Scientist: What surface does this nanobody cover on its target, the sulfurtransferase complex subunit TusD from Colwelliaceae?
Target sequence: MSVYTLVVTTPPHQNNTATALEFAQATLAAGHTINGIFFYRDGVLNASKLTAMPSDELQAISAFVKLNEDHQVPLHLCITAGEKRGLTDDQQTMNIHSAFTVSGLGEMVELSTNADKVIQL
Starting nanobody: QVQLQESGGGLVQPGGSLRLSCAASGDIFRILVRGWYRQSPGKQRELVATIDNDDNTDHVYSVKGRFTISRENAKNAWYLQMNSLKPEDTGVYYCHALVIGYSISWGQGTQVTVSS

Predicted complex (target, then binder):
């Protein structure tokens, strides 16, 4: 059993995001734990309530939320990356799904300190 | 693996300054985040400052405005400029690197003592 921190850098419409979800699901099914997923750079777009994916495509945001709900996997959104992409401002996080926690770069480091492996997807 | 070596610690009076340096060698191209932790006697290790490959920084609240993290890619090095030092800044300072595929690499630590 190992503790993983995942760093997701791709938006919901890219194939690597599907790979990240498959990796997370397989990791949990194998009896490992994920102490957090840190959404970094373009990965912050996975937290946007404004994203509308066609119903026949991967529903990445719902899939990440389900990991949080079913397995208690914390979802951390990089505050700087969110601000640079117009998802957050200092006063409001209205465009961010409530399952995500807005966090600084220091939280990625803290998660990694308590993990056996850090995987960037 | 990545090997890290700190330098620049020492004894300084309150209000003084120090600059810590961290030199990295080994698998340096997989480093995602660089930074500094500190540990005071009898206390838990705490994150002091971080910097990523895009030069975004984060500092613990108690050092904001006094400490500045920076990096120099050509030397595979990063720095902590510590100004307006206080006795509560006393501790062992560790540089660290978050390496893709691993959790964290640590240096051996450098002592910073702020005292009259």
């Amino acid at each position: 059993m190992s503790v993983y921190t995942l760093v997701v850098t791709t938006p919901p419409h890219q194939n690597n995001t599907a790979t990240a979800l498959e990796f997370a699901q397989a990791t949990l099914a194998a009896g490992h734990t994920i102490n957090g997923i840190f959404f970094y750079r373009d990965g912050v777009l996975n937290a946007s309530k404004l994203t509308a994916m066609p119903s026949d495509e991967l529903q990445a945001i719902s899939a990440f939320v389900k990991l949080n709900e079913d397995h208690q996997v914390p979802l951390h959104l990089c505050i700087t990356a969110g601000e640079k992409r117009g998802l957050t401002d200092d006063q409001q996080t209205m465009n961010i799904h409530s399952a995500f926690t807005v966090s600084g770069l220091g939280e990625m480091v803290e998660l990694s300190t308590n993990a056996d492996k850090v995987i960037q997807l | 693996q990545v090997q890290l070596q700190e330098s620049g610690g020492g004894l300084v009076q309150p209000g003084g300054s120090l600059r810590l340096s961290c030199a990295a060698s080994g698998d340096i191209f997989r480093i995602l985040v660089r930074g500094w932790y500190r540990q005071s006697p009898g206390k838990q290790r705490e994150l002091v400052a971080t910097i990523d490959n895009d030069d975004n920084t984060d500092h613990v609240y108690s050092v904001k405005g006094r400490f500045t993290i920076s990096r120099e890619n050509a030397k595979n090095a990063w720095y902590l400029q510590m100004n307006s030092l206080k006795p509560e800044d006393t501790g062992v300072y560790y540089c660290h690197a978050l390496v893709i595929g691993y959790s964290i690499s640590w240096g051996q630590g450098t002592q910073v003592t702020v005292s009259s």

Colleague: It covers the target's helix from Leu105 to Thr113, the strand from Lys117 to Gln120, and a neighbouring patch around Tyr40, Arg41 and Lys84. Numbering runs sequentially along each chain, with no antibody scheme. Every structure and outcome here is a computed prediction, not a laboratory measurement.

Scientist: I'm tempted to drop I104V from the panel. Would that mean missing a better binder?

Colleague: Yes, keep it; it is predicted to bind better than the start. In the binder's CDR3, Ile104 rests against the target's Ser112 and Thr113, and valine keeps both contacts with one carbon fewer. A few contacts elsewhere disappear, including a hydrogen bond from the binder's Tyr37 to the target's Thr113, so the contacts don't explain the gain. This variant becomes the best design so far.

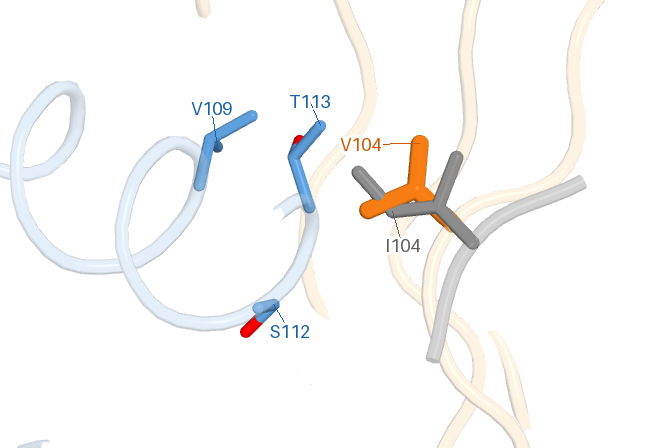
I104V beside the target's Val109, Ser112 and Thr113, with the old side chain gray, the new one orange and target residues blue. Throughout, dashed lines are the polar contacts of just the one model drawn; the text counts only contacts that most of the models share.

Scientist: Is S103D, next door, expected to increase affinity?

Colleague: No; a large decrease is expected. The binder's Ser103 lightly brushes the target's Ser112, Ala115, Asp116 and Val118. Aspartate grazes only Ala115 and Asp116, and the binder's Tyr102 loses its backbone hydrogen bond to Val118. A larger side chain may unsettle that backbone pairing, and a negative charge near Asp116 could add to the trouble.

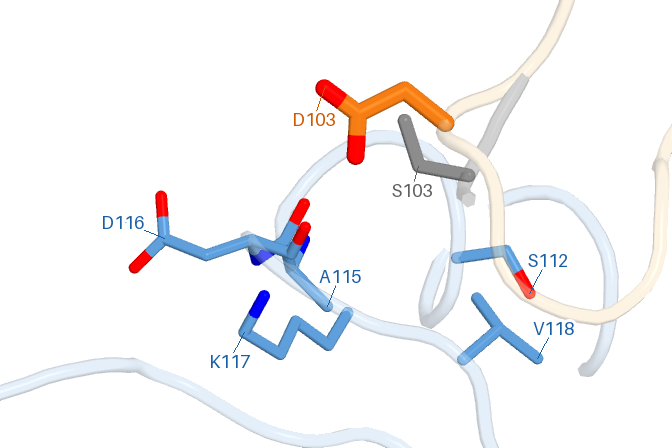
S103D with the target's Ser112, Ala115, Asp116 and Val118.

Scientist: Would S103E disrupt binding?

Colleague: Yes, severely, in the prediction. Glutamate reaches farther than aspartate, yet trades serine's light touches for no lasting contact at all. The backbone bond from the binder's Tyr102 to the target's Val118 goes again. Both acids are bigger than serine, so these variants can't separate charge from size.

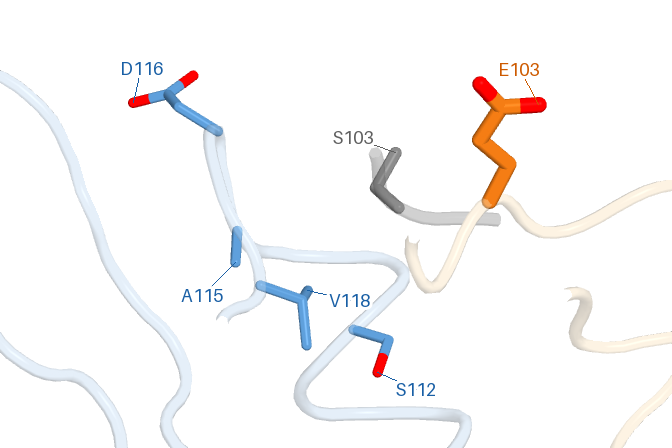
S103E near the target's Ala115, Asp116 and Val118.

Scientist: Is the D54T variant predicted to bind less well than the best design so far?

Colleague: Yes, weaker binding is predicted. Asp54, in the binder's CDR2, forms a salt bridge with the target's Arg41. Threonine is polar but neutral and only skims the arginine, so the lost charge pairing is the likely cost.

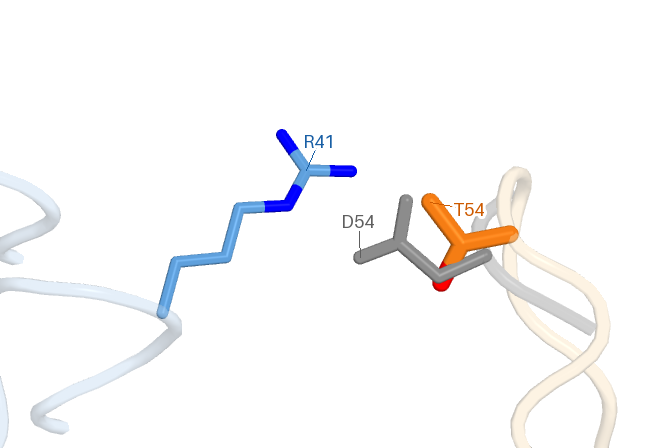
D54T and the target's Arg41.

Scientist: What does D58S do to the strength of the complex?

Colleague: It is predicted to weaken it. In the best design so far, the binder's Asp58 in CDR2 makes only glancing contact with the target's Gly104, Leu105 and Gly106, and serine keeps none of it reliably. Backbone NH groups at the start of a helix suit a carboxylate, which may be why so light a contact matters.

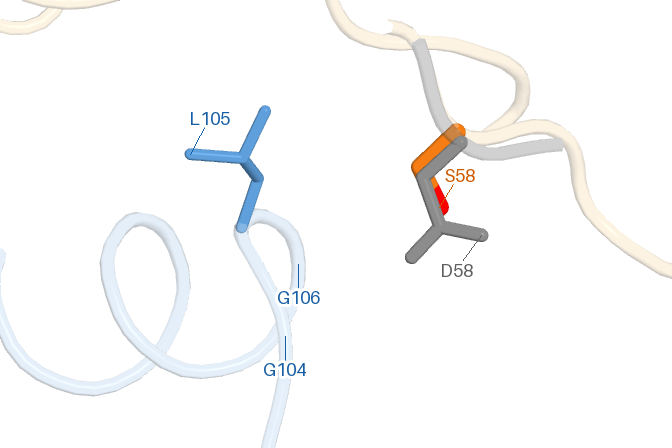
D58S by the target's Gly104, Leu105 and Gly106.

Scientist: If I leave out V104W, would I miss a better binder?

Colleague: No, drop it; predicted binding declines. The binder's Val104 touches the target's Ser112 and Thr113, whereas tryptophan keeps only Thr113. The contacts that vanished with I104V return, but the binder's His96 leaves the target's Val109 and Tyr102 loses its backbone bond to Val118. With valine ahead of both isoleucine and tryptophan, this spot seems to suit a compact side chain.

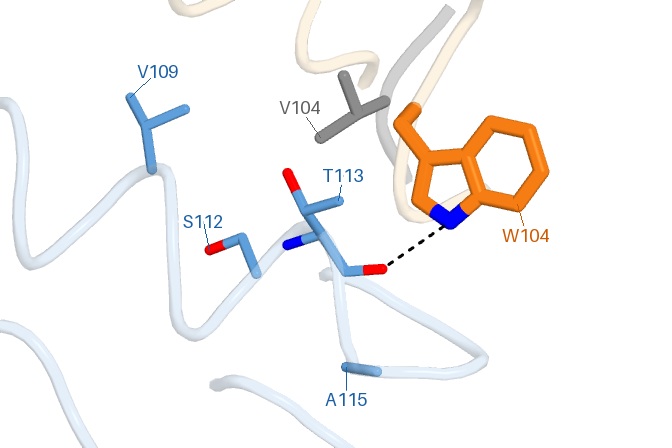
V104W against the target's Val109, Ser112 and Thr113.

Scientist: Is the uncharged S103L expected to raise affinity?

Colleague: No; a steep fall is expected. Leucine settles against the target's Asp116, and the binder's Asp58 gains a hydrogen bond to the target's Gly106 backbone. However, the binder's Leu32 comes off the target's Val7, and the backbone bond between Tyr102 and Val118 breaks once more. All three larger residues lose that bond, so I infer that size matters here regardless of charge. Ser103 stays.

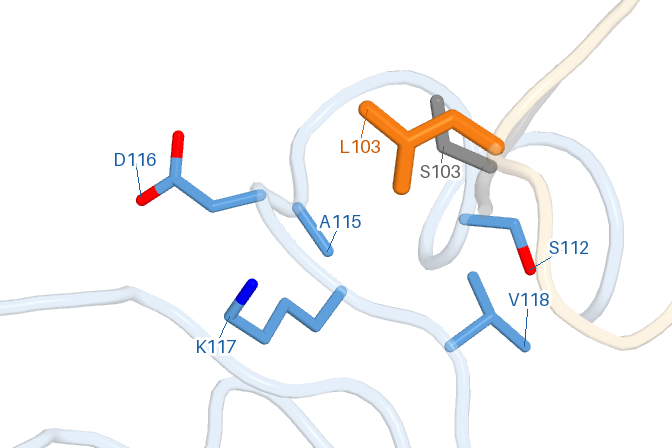
S103L with the target's Ala115, Asp116 and Val118.

Scientist: Would L98V disrupt binding?

Colleague: No, it is predicted to enhance it. In the binder's CDR3, Leu98 lies against the target's Met108, Ser112 and Val118; valine keeps the last two and exchanges Met108 for Val109. The binder's Leu47 also reaches Val109, while its Tyr37 and Asp58 hydrogen-bond to Thr113 and the Gly106 backbone, respectively. A shorter hydrophobic side chain may let the helix sit more snugly. The best design so far is now I104V+L98V.

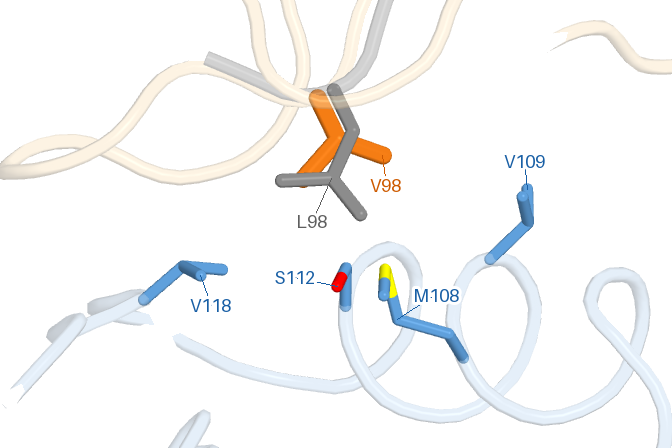
L98V among the target's Met108, Val109, Ser112 and Val118.

Scientist: Is weaker binding expected from L32G?

Colleague: Yes, that is the prediction. Leu32, in the binder's CDR1, nestles against the target's Val7, Tyr40 and Met108, a largely hydrophobic patch. Glycine has no side chain to cover it and makes no stable contact. The binder's Ser103 gains a hydrogen bond to the target's Ala115 backbone, apparently too little to compensate.

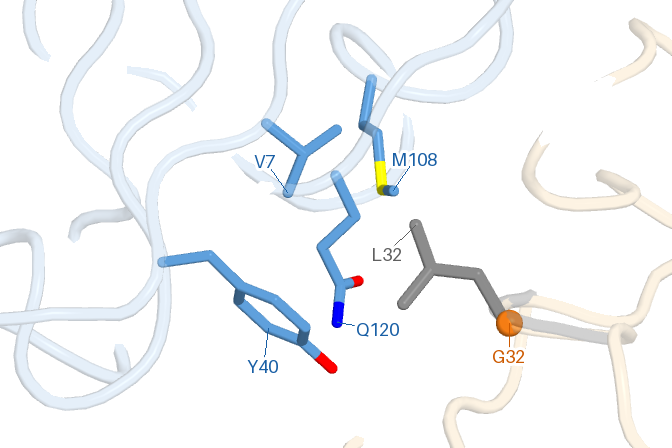
L32G facing the target's Val7, Tyr40 and Met108.

Scientist: What does V33A do to the strength of the complex?

Colleague: It strengthens it, in the prediction. The binder's Val33 in CDR1 presses on the target's Met108 and Val109, which alanine only brushes. The binder's Asp58 now rests on the target's Gly106, and Ser103 on Asp116, although the binder's Asn56 loses its hydrogen bond to the target's Lys84. Less bulk against the helix may let the surrounding loops settle better. The swap carries forward, giving I104V+L98V+V33A.

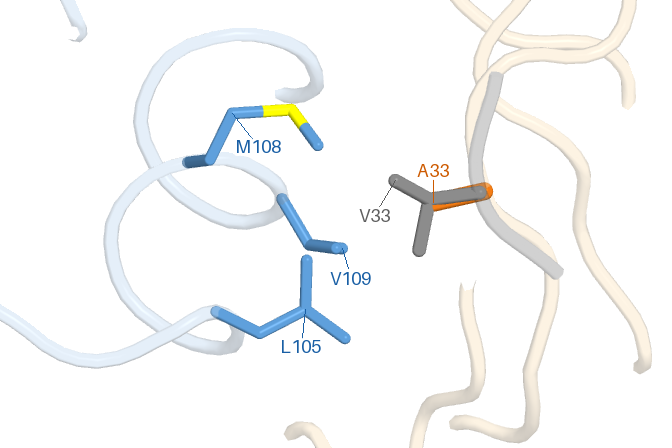
V33A beside the target's Leu105, Met108 and Val109.

Scientist: I'm tempted to drop N56D. Would I be passing up a better binder?

Colleague: No, it is predicted to bind about the same. Asn56 in the binder's CDR2 leans on the target's Thr80, while aspartate instead forms a salt bridge with Lys84. The cost of pulling water away from two charges may offset their attraction. Asn56 stays.

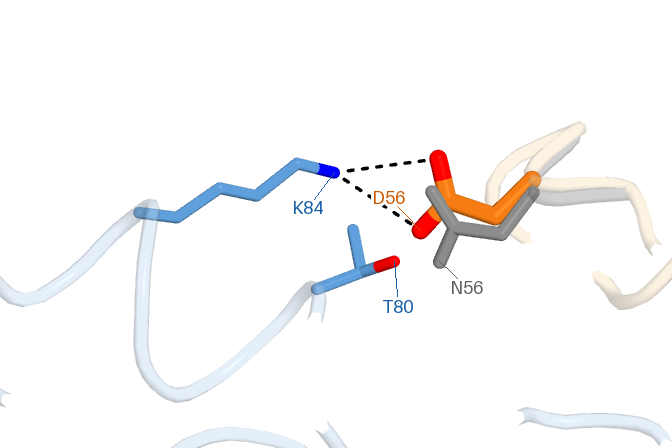
N56D with the target's Thr80 and Lys84.

Scientist: Is I100F expected to increase affinity?

Colleague: No; a decrease is expected. Ile100 in the binder's CDR3 sits against the target's Gln120, whereas phenylalanine only grazes Gln120 and Val118. The binder's Leu32 also leaves the target's Val7, Tyr40 and Met108 for Gln120. The ring seems to fit poorly and to draw Leu32 off its hydrophobic patch.

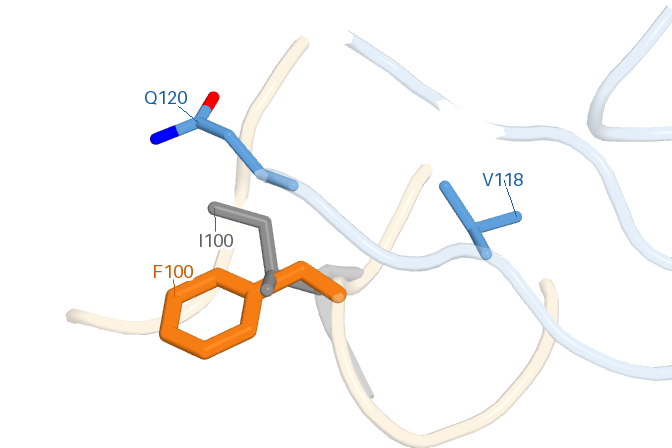
I100F near the target's Val118 and Gln120.

Scientist: Would I28V disrupt binding?

Colleague: No, predicted binding looks undisturbed. Neither isoleucine nor valine at this CDR1 position of the binder keeps any contact with the target. The binder's Ser103 eases off the target's Asp116, with no evident cost. The swap is not carried forward.

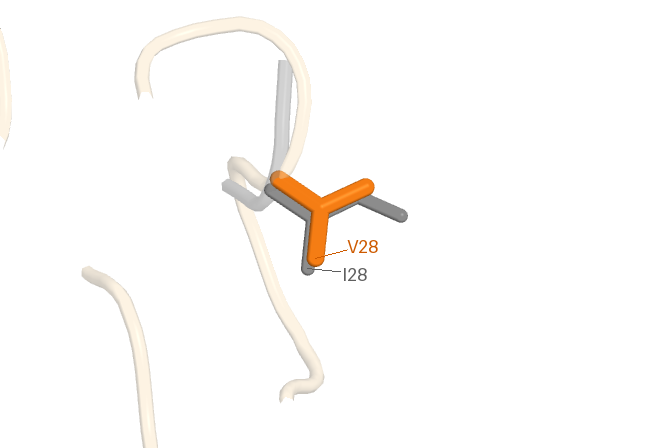
I28V, with no target residue close enough to be drawn.

Scientist: Would D54I be expected to bind less well than the best design so far?

Colleague: Yes, weaker binding is expected. Isoleucine lies against the target's Arg41 but cannot replace the salt bridge from the binder's Asp54, and the binder's Leu32 loses touch with the target's Tyr40. A polar and a hydrophobic replacement both fall short, which points to the negative charge as what counts.

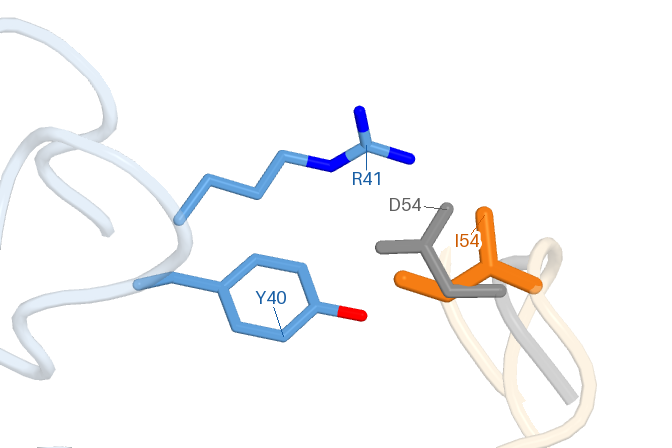
D54I by the target's Tyr40 and Arg41.

Scientist: What does D52E do to the strength of the complex?

Colleague: It is predicted to weaken it greatly. Asp52 in the binder's CDR2 hydrogen-bonds to the target's Tyr40 and tucks against Tyr40 and Leu105. Glutamate still touches both and gains a salt bridge with Arg41, but loses the hydrogen bond. The binder's Leu32, Asn56 and Ser103 also lose their respective contacts with the target's Tyr40, Thr80 and Asp116. The extra methylene probably carries the carboxylate past its partner and disturbs the wider fit.

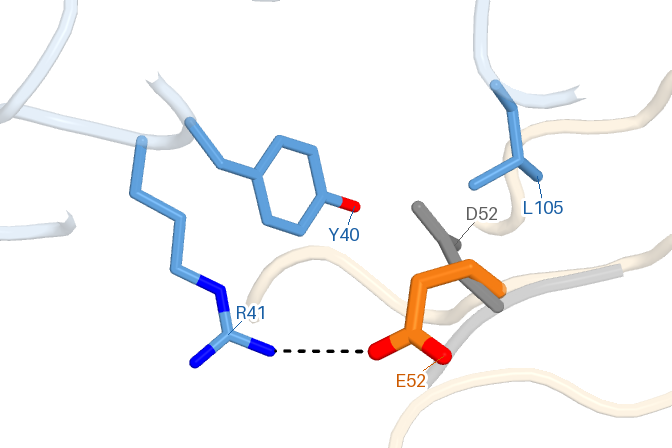
D52E among the target's Tyr40, Arg41 and Leu105.

Scientist: Would dropping L32P from the panel mean missing a better binder?

Colleague: No, drop it; binding is expected to decline. Proline keeps the target's Met108 but gives up Val7 and Tyr40, which the binder's Leu32 also reaches. The binder's Asn56 and Asp58 gain hydrogen bonds, while Asp58 and Ser103 lose some close contact. As with glycine, the likely problem is too little side chain to span the patch.

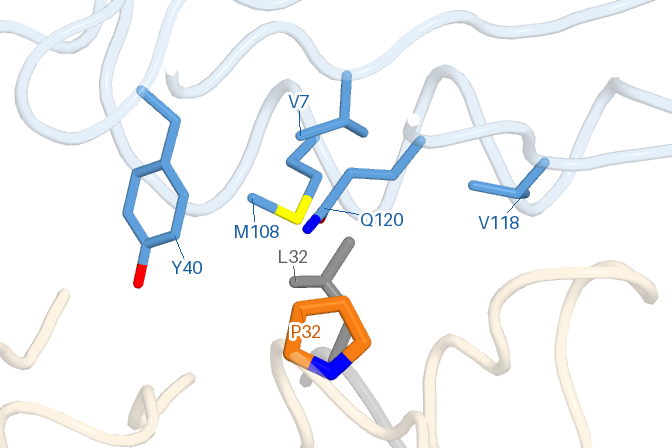
L32P with the target's Val7, Tyr40 and Met108.

Scientist: Is G101P expected to increase affinity?

Colleague: No; a decrease is expected. Gly101 in the binder's CDR3 forms a backbone hydrogen bond with the target's Val118. Proline keeps that bond, but the neighbouring one from Tyr102 is lost, as are the contacts of the binder's Leu32 and Asn56 with the target's Tyr40 and Thr80. New contacts from the binder's Asp58 and Ile100 don't make up for it. Proline's rigid ring probably keeps the loop from lying properly along the strand.

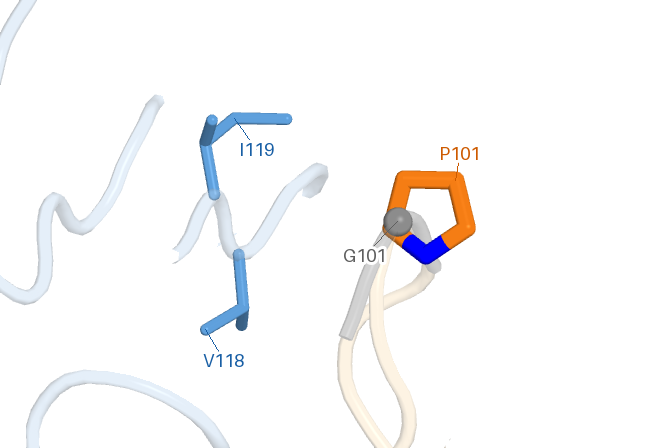
G101P alongside the target's Val118 and Ile119.

Scientist: Which design comes out best overall?

Colleague: The one carrying I104V+L98V+V33A. It is predicted to bind far better than the start, and its interface is modelled with confidence.
Final nanobody: QVQLQESGGGLVQPGGSLRLSCAASGDIFRILARGWYRQSPGKQRELVATIDNDDNTDHVYSVKGRFTISRENAKNAWYLQMNSLKPEDTGVYYCHAVVIGYSVSWGQGTQVTVSS

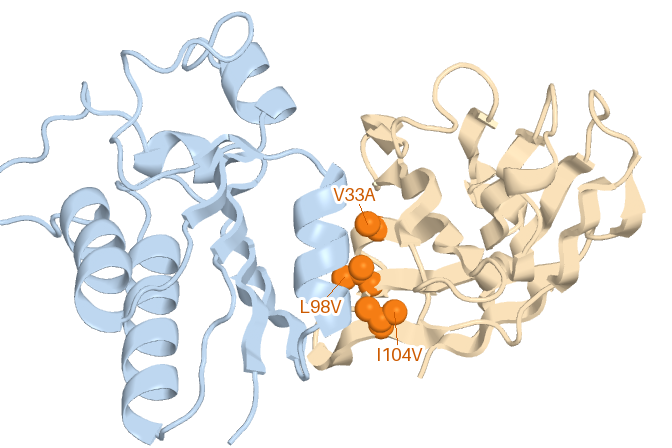
The whole final complex, with the target pale blue, the binder pale orange and the side chains that differ from the start as orange spheres.

Scientist: So what does this target want from a binder?

Colleague: Against the target's helix, the predictions favor compact hydrophobic side chains: the binder's Ala33, Val98 and Val104. Around them, the binder's Tyr37, Leu47, Thr50 and His96 all touch the target's Val109, with Tyr37 hydrogen-bonding to Glu110 and Thr113, though those positions are untested. Along the target's strand, the predictions favor backbone pairing of the binder's Gly101 and Tyr102 with Val118, flanked by an aliphatic Ile100 and a small Ser103. The target's Val7, Tyr40 and Met108 call for a hydrophobic residue with the reach of the binder's Leu32. In CDR2, the predictions favor three aspartates: Asp52 for the target's Tyr40, Asp54 for Arg41 and Asp58 for the start of the helix. The binder's positions 28 and 56 tolerate the conservative swaps tried.

The predictions argue most strongly against enlarging the binder's Ser103 or lengthening its Asp52. They also disfavor aromatic rings at its positions 100 and 104, proline at 101, glycine or proline at 32, and removing the charge at 54 or 58.